# Side-chain replacements in a nanobody against a Eubacteriales helix-turn-helix protein

Target, a helix-turn-helix protein from Eubacteriales (possibly a single domain): MNMNDILRNKRKALNLTQEQVASYLGITAPAVNKWEKGLSCPDITLLPALARLLKTDPNTLLCFEENLSDQEIGVFLNEVSTAIKSDSFQRGFFLAMEQIREYPRCGKLKHSLALVLEGGLLTANLTEDECQKFTLQIDRL

Starting nanobody: EVQLVESGGGLVQTGDSLRLSCAASGSTSGIDSVAWFRQAPGKQRELVARVVLDIFEEYADFAKVRFTISRDTAKQTVYLQMSSLRPEDTAVYYCAVLQGRRYYWGQGTQVTVSS

Backbone model:
């Protein structure tokens, strides 16, 4: 789905006219119409106000998807697993959180990392308190 | 809940091959990871191999070359193909699955490798 489709769908879902959007943003209705036809894009400085008006976020408007391939995800999972084996569970957990922060909208990466960390807890040399703390953090993923 | 039953263990000689099977029954949807663990007498349970979402496979160092984990989702069965077996591979082998972020375990199957 492209930005023009998202803009049109979100505007219509809120029962807003192109003129109402234009008025809110301080621009012309023909400009909004060009956006929705895919003939131009909103100025980047308008995205926060546009997202607020359409009750969405800038990443959704930009069609920002963090689509990692299975191969790319596999590399990240291997890095975490290797860190657990060669260093510590804590190091692997830290690395996994860094990877999630870099790709916060990739649900498959987040889910896959949670599974690797659950497995790592089974063989980790952790105190009972540490294991419980990590279990809670992993469950939130 | 998922229920796991291992089979295929037994007494074999050094150098032999053996295929372990783990039949999954009951509620088998949502199994995100499958694994084999083993526990030798007087030792802690250790990972042999696992698969995560069919995108990541991990083997213990002792298993990298000699063992292969696989899954047949149509049969709801997890396999461990073991080759070039050695006396130090003697252990109870446990099948495990990760379903709904919880581990479920089979009862284990004994593998004994004689000299």
């Amino acid at each position: 789905m492209n930005m023009n489709d998202i803009l049109r769908n979100k505007r219509k879902a809120l029962n807003l006219t192109q003129e109402q959007v234009a008025s809110y943003l301080g621009i012309t209705a023909p400009a909004v119409n060009k956006w929705e036809k895919g003939l131009s894009c909103p100025d980047i400085t308008l995205l926060p106000a546009l997202a607020r008006l359409l009750k969405t976020d800038p990443n959704t408007l930009l069609c920002f998807e963090e689509n990692l391939s299975d191969q790319e995800i596999g590399v990240f999972l291997n890095e975490v697993s290797t860190a657990i084996k060669s260093d510590s569970f804590q190091r692997g957990f830290f690395l996994a959180m860094e990877q999630i922060r870099e790709y916060p909208r990739c649900g498959k990466l987040k889910h896959s990392l949670a599974l690797v960390l659950e497995g790592g807890l089974l063989t980790a040399n952790l105190t009972e308190d540490e294991c419980q703390k990590f279990t809670l953090q992993i469950d939130r993923l | 809940e998922v229920q796991l039953v291992e089979s295929g263990g037994g007494l074999v000689q050094t150098g032999d091959s053996l295929r372990l099977s783990c039949a999954a029954s009951g509620s088998t949807s949502g199994i995100d990871s499958v694994a084999w663990f083993r526990q030798a007498p007087g030792k802690q349970r250790e990972l042999v191999a696992r698969v995560v979402l069919d995108i990541f496979e991990e083997y213990a160092d002792f298993a990298k070359v000699r063992f292969t984990i696989s899954r047949d989702t149509a049969k709801q069965t997890v396999y461990l193909q073991m080759s070039s077996l050695r006396p130090e591979d003697t252990a109870v082998y446990y099948c495990a699955v990760l379903q709904g972020r919880r581990y479920y375990w089979g009862q284990g199957t004994q593998v004994t490798v004689s000299s």

The site was largely helical. The binder's CDR2 lay against target Ile73, Leu77, Leu115 and Val116, its CDR1 reached target His111, and its CDR3 met target Glu118, Leu122 and Ile138. Numbering is sequential along each chain and follows no antibody scheme. All structures and outcomes were computed, so experiments might show otherwise.

## F56W/Y103W

F56W/Y103W was predicted to improve binding and became the parent sequence. Binder Trp56 kept phenylalanine's contacts, reached target Gly74 and hydrogen-bonded to Asn78, consistent with a larger ring bearing an NH. Binder Trp103 retained target Leu122 but lost Glu118 and Gly119. Neither replacement was tested alone.

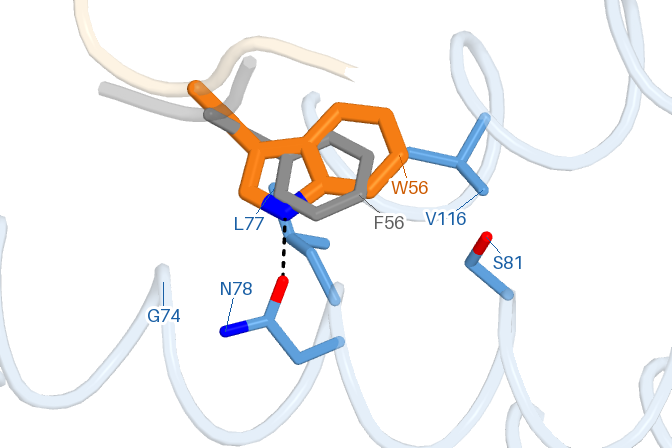
F56W beside target Gly74, Leu77 and Asn78, with the old side chain gray, the new one orange and target residues blue. Throughout, dashed lines are the polar contacts of just the one model drawn; the text goes by what most predictions agree on, which may be fewer bonds.

## L53R/R101G

L53R/R101G ranked far worse than the parent sequence. Binder Arg53 added hydrogen bonds to target His111 and Ser112, but Gly101 lost arginine's bond to the target Ile138 backbone. Losing that anchor may have outweighed the gains.

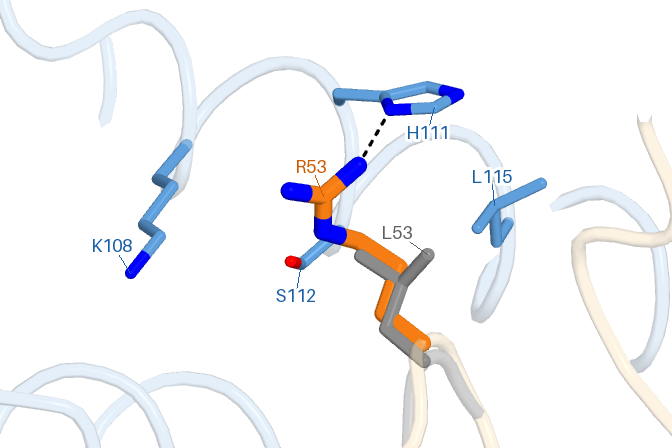
L53R near target His111, Ser112 and Leu115.

## L53W/I55T/E58Q/L98T

L53W/I55T/E58Q/L98T left predicted binding about the same and was not kept. Binder Gln58 gave up the salt bridge to target Lys85, and the smaller Thr55 and Thr98 lost target Ile73 and Glu118, respectively. Binder Trp53 perhaps compensated by reaching target Lys108 and hydrogen-bonding to Ser112.

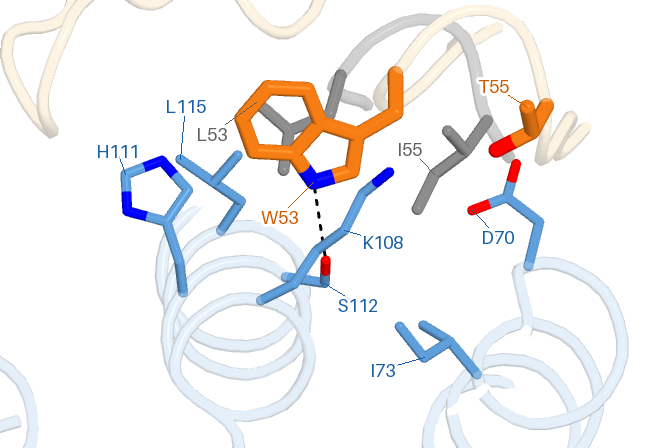
L53W and I55T with target Asp70, Ile73, Lys108 and Ser112.

## V52Q/R101N

The V52Q/R101N mutant was predicted to bind far more weakly. Binder Gln52 gained hydrogen bonds to the target backbone at Ser112 and Val116, while binder Arg50 lost its hold on Val116. Binder Asn101 seemed too short to reach target Ile138.

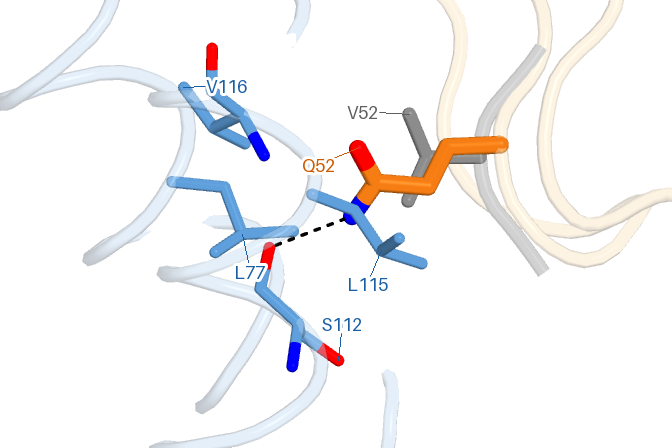
V52Q among target Ser112, Leu115 and Val116.

## V52I/W56F/Q99I/W103Y

V52I/W56F/Q99I/W103Y ranked far worse. The mutant could not be placed reliably, so contacts offered no explanation. Reverting both binder tryptophans probably contributed, though the new isoleucines may also have mattered.

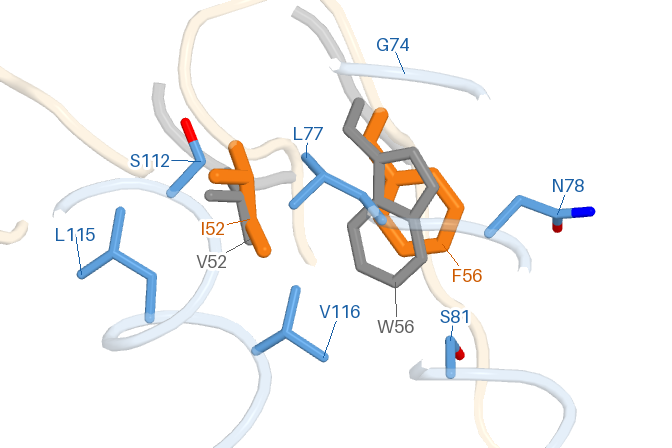
W56F and V52I with target Leu77, Asn78, Leu115 and Val116.

## L98A/G100D

L98A/G100D was predicted to strengthen binding and was carried forward. Binder Ala98 surrendered most of leucine's contact with target Leu115 and Glu118, and position 100 still had no lasting partner. Elsewhere, binder Asp32, Phe37 and Val52 gained contacts with target His111, Thr123 and Ser112, respectively. A smaller side chain may have let the surfaces settle together.

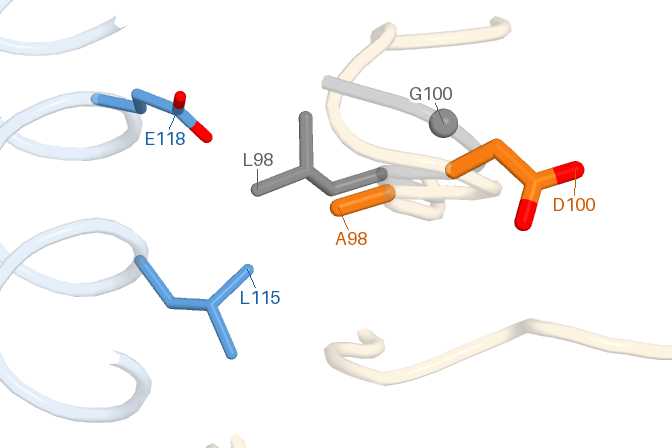
L98A and G100D near target Leu115 and Glu118.

## E58W/R101G

E58W/R101G was predicted to impair binding severely, and no dependable complex emerged. In the parent sequence, binder Glu58 had paired with target Lys85 and binder Arg101 with target Glu118. Removing those complementary charges was a plausible cause.

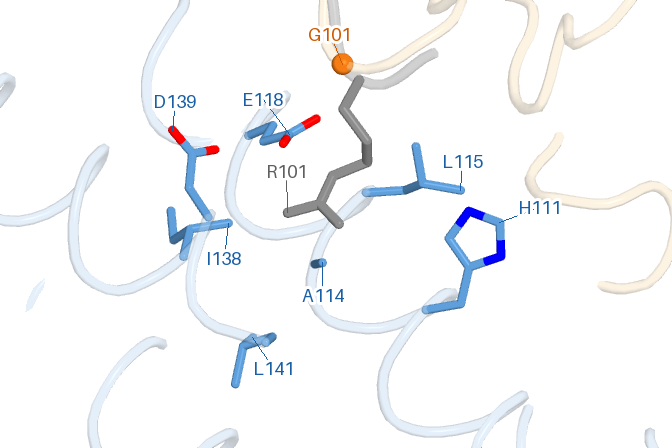
R101G beside target Glu118 and Ile138.

## S33L/E58D/Q99I/D100G

S33L/E58D/Q99I/D100G ranked better and became the parent sequence. Binder Leu33 made a hydrophobic contact with target Leu115 that serine had lacked. The shorter binder Asp58 still engaged target Ser81 and Lys85, and the neighboring Tyr59 backbone gained a hydrogen bond to that lysine. Binder Ile99 and Gly100 made little or no contact. The individual contributions were not separated.

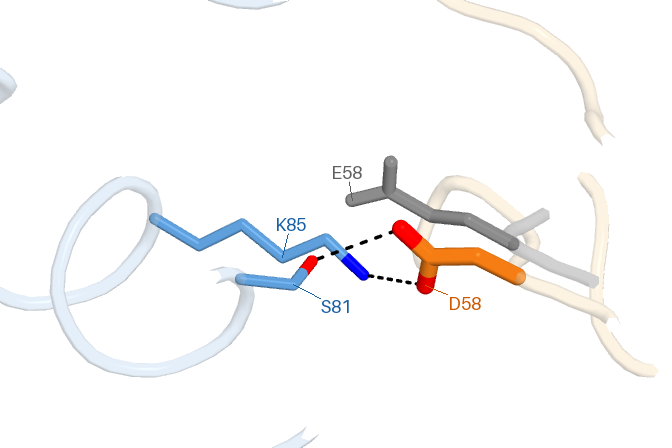
E58D with target Ser81 and Lys85.

## V52T/G100V

V52T/G100V was predicted to weaken binding. Binder Thr52 exchanged target Leu77 for Leu115, while Val100 found no steady partner. A hydroxyl may have suited these leucines poorly, and binder Arg50 also lost its hydrogen bond to target Val116.

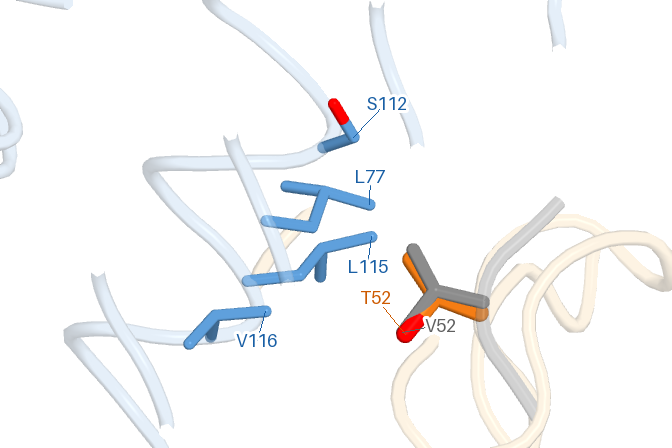
V52T among target Leu77, Ser112 and Leu115.

## D32T/L33M/I55Y/W103Q

The D32T/L33M/I55Y/W103Q mutant ranked far worse, and its placement was uncertain. Binder Asp32 had bonded to target His111, binder Ile55 had rested on target Asp70 and Ile73, and binder Trp103 had covered target Glu118, Gly119 and Leu122. Disturbing any of these could have been responsible.

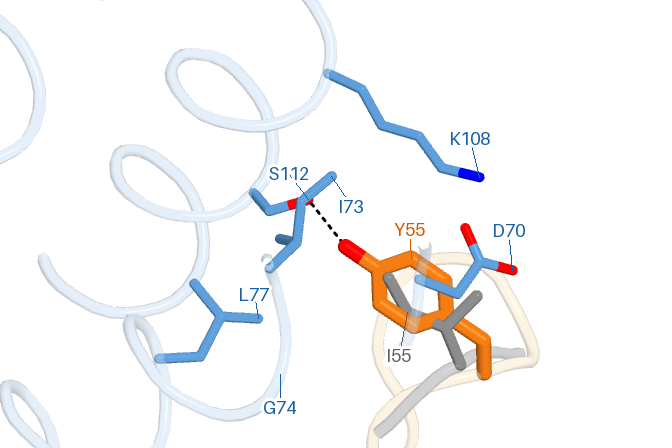
I55Y near target Asp70 and Ile73.

## Y59M/G100D

With Y59M/G100D, predicted binding was essentially unchanged, and the parent sequence stayed. Binder Met59 lost the backbone hydrogen bond to target Lys85, and Asp100 lost glycine's glancing contact with target His111 and Leu115. Neither interaction appeared essential.

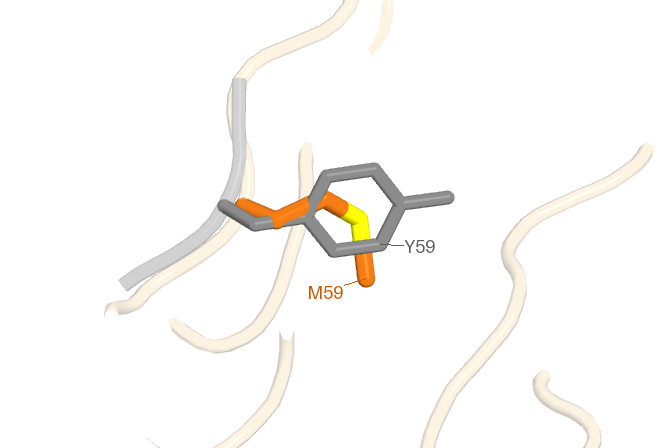
Y59M, with no target residue close enough to draw.

## D32S/L33M/V52H/W103K

D32S/L33M/V52H/W103K was predicted to bind much more weakly. Without a trustworthy pose, the reasons remained speculative. Binder His52 may have crowded valine's place beside target Leu77 and Ser112, and binder Lys103 lacked the broad ring that had covered target Gly119 and Leu122.

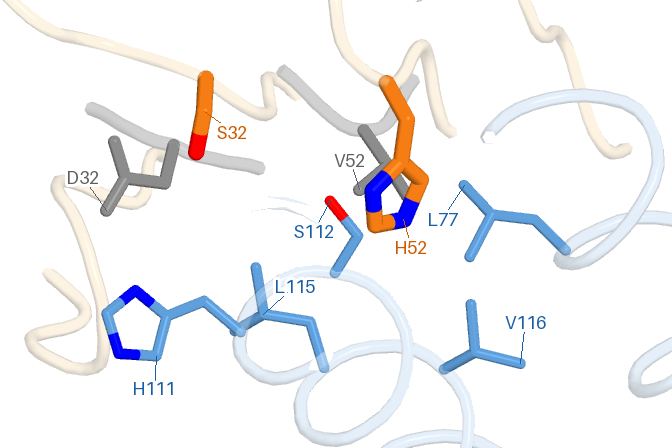
V52H and D32S with target Leu77, His111 and Ser112.

## D58Y/W103I

D58Y/W103I ranked worse. Binder Tyr58 hydrogen-bonded to target Thr82 but forfeited the salt bridge to Lys85. Binder Ile103 still touched target Glu118 and Leu122, yet lost Gly119 and had no side-chain donor for Glu118. The new contacts apparently did not repay these losses.

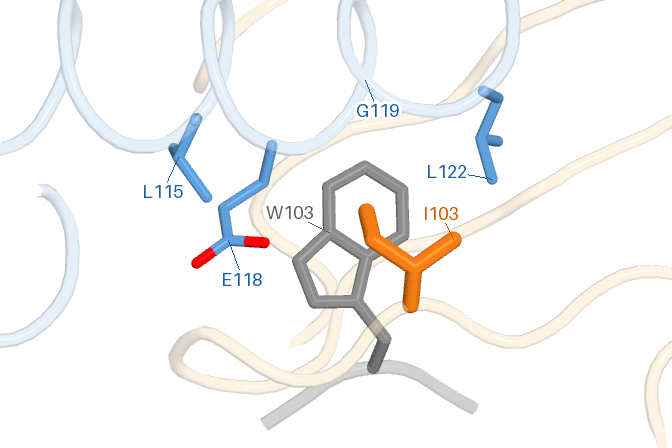
W103I beside target Glu118, Gly119 and Leu122.

## D32I/W103F

Far weaker binding was predicted for D32I/W103F. Binder Ile32 touched target His111 without aspartate's hydrogen bond. Binder Phe103 met target Leu115 in place of Glu118, Gly119 and Leu122, suggesting that the nanobody had shifted once its polar anchors were gone.

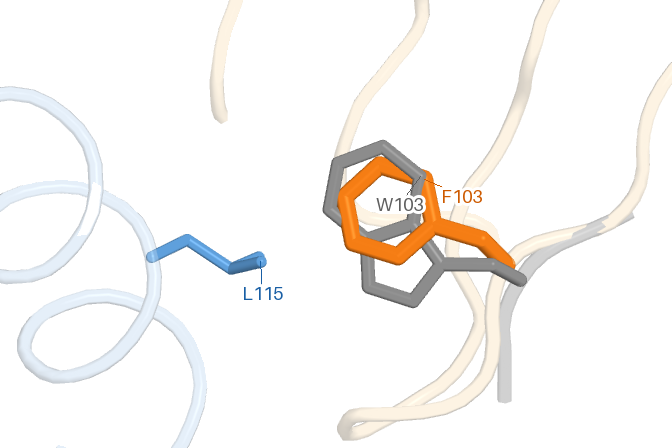
W103F near target Leu115, with the old binder laid onto the new pose.

## V52A/I55L/Y59I/R101Q

V52A/I55L/Y59I/R101Q ranked far worse and gave no reliable arrangement to inspect. Neutral binder Gln101 could not have reproduced arginine's salt bridge to target Glu118, a likely cost, although the CDR2 replacements may have added to it.

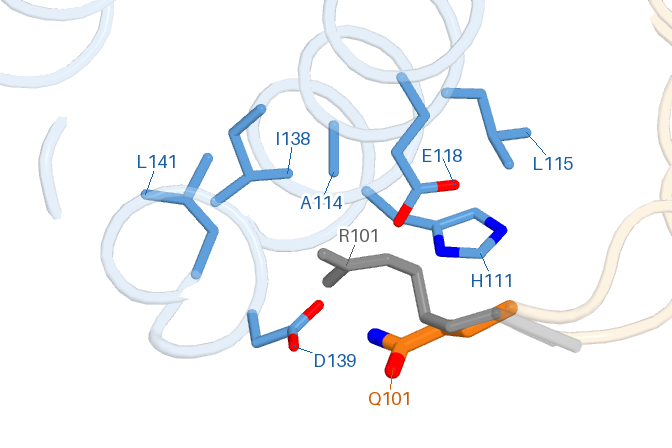
R101Q among target His111, Ala114, Glu118 and Ile138.

## D58F/R101K

D58F/R101K was predicted to impair binding greatly. Binder Phe58 touched target Ser81 but lost aspartate's polar bonds. Binder Lys101, though still positive, left target Glu118 and Ile138 for Asp139. Arginine's flat guanidinium group may therefore have offered more than charge.

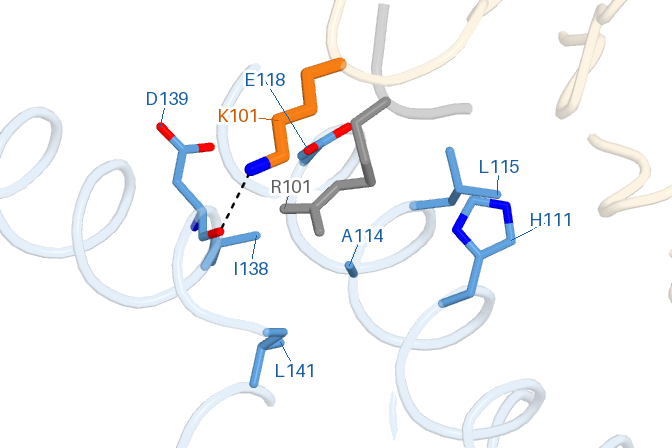
R101K with target Glu118, Ile138 and Asp139.

## S33L/F56W/E58D/L98A/Q99I/Y103W relative to the start

The best design came from the S33L/E58D/Q99I/D100G step. It ranked far better than the starting nanobody, and its interface was predicted with confidence.

Final sequence: EVQLVESGGGLVQTGDSLRLSCAASGSTSGIDLVAWFRQAPGKQRELVARVVLDIWEDYADFAKVRFTISRDTAKQTVYLQMSSLRPEDTAVYYCAVAIGRRWYWGQGTQVTVSS

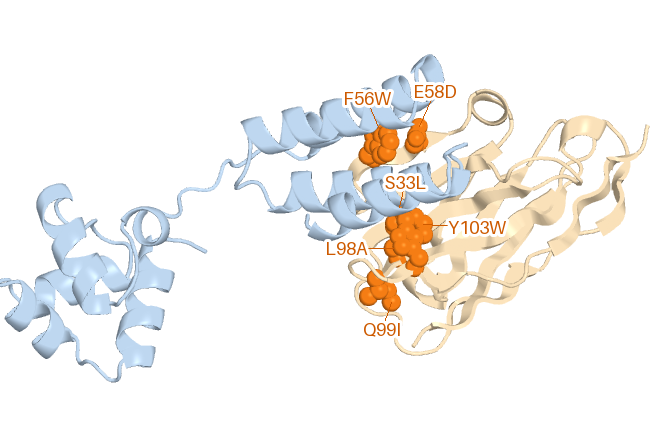
The final complex, with the target pale blue, the binder pale orange and side chains that differ from the start as orange spheres.

## What the target wants from a binder

In the binder's CDR3, the predictions favored Arg101, linking target Glu118 and the Ile138 backbone, and Trp103, covering target Gly119 and Leu122 while hydrogen-bonding to Glu118. A small residue sufficed at binder position 98.

In CDR2, they favored compact Val52 beside target Leu77, broad Trp56 along the target helix from Gly74 to Ser81, and an acid at 58 facing target Lys85, although glutamine was tolerated in one combination. Binder Arg50, never replaced, held the target Val116 backbone. In CDR1, the preferred pairings were Asp32 with target His111 and Leu33 with target Leu115. Binder framework residues Phe37, Gln44 and Trp105 completed the interface along target Leu122 to Ala124.

The predictions argued against replacing binder Asp32, Val52, Arg101 or Trp103, even conservatively, and against aromatic residues at 58. Every mutant combined several replacements, so these preferences are inferences from recurring patterns.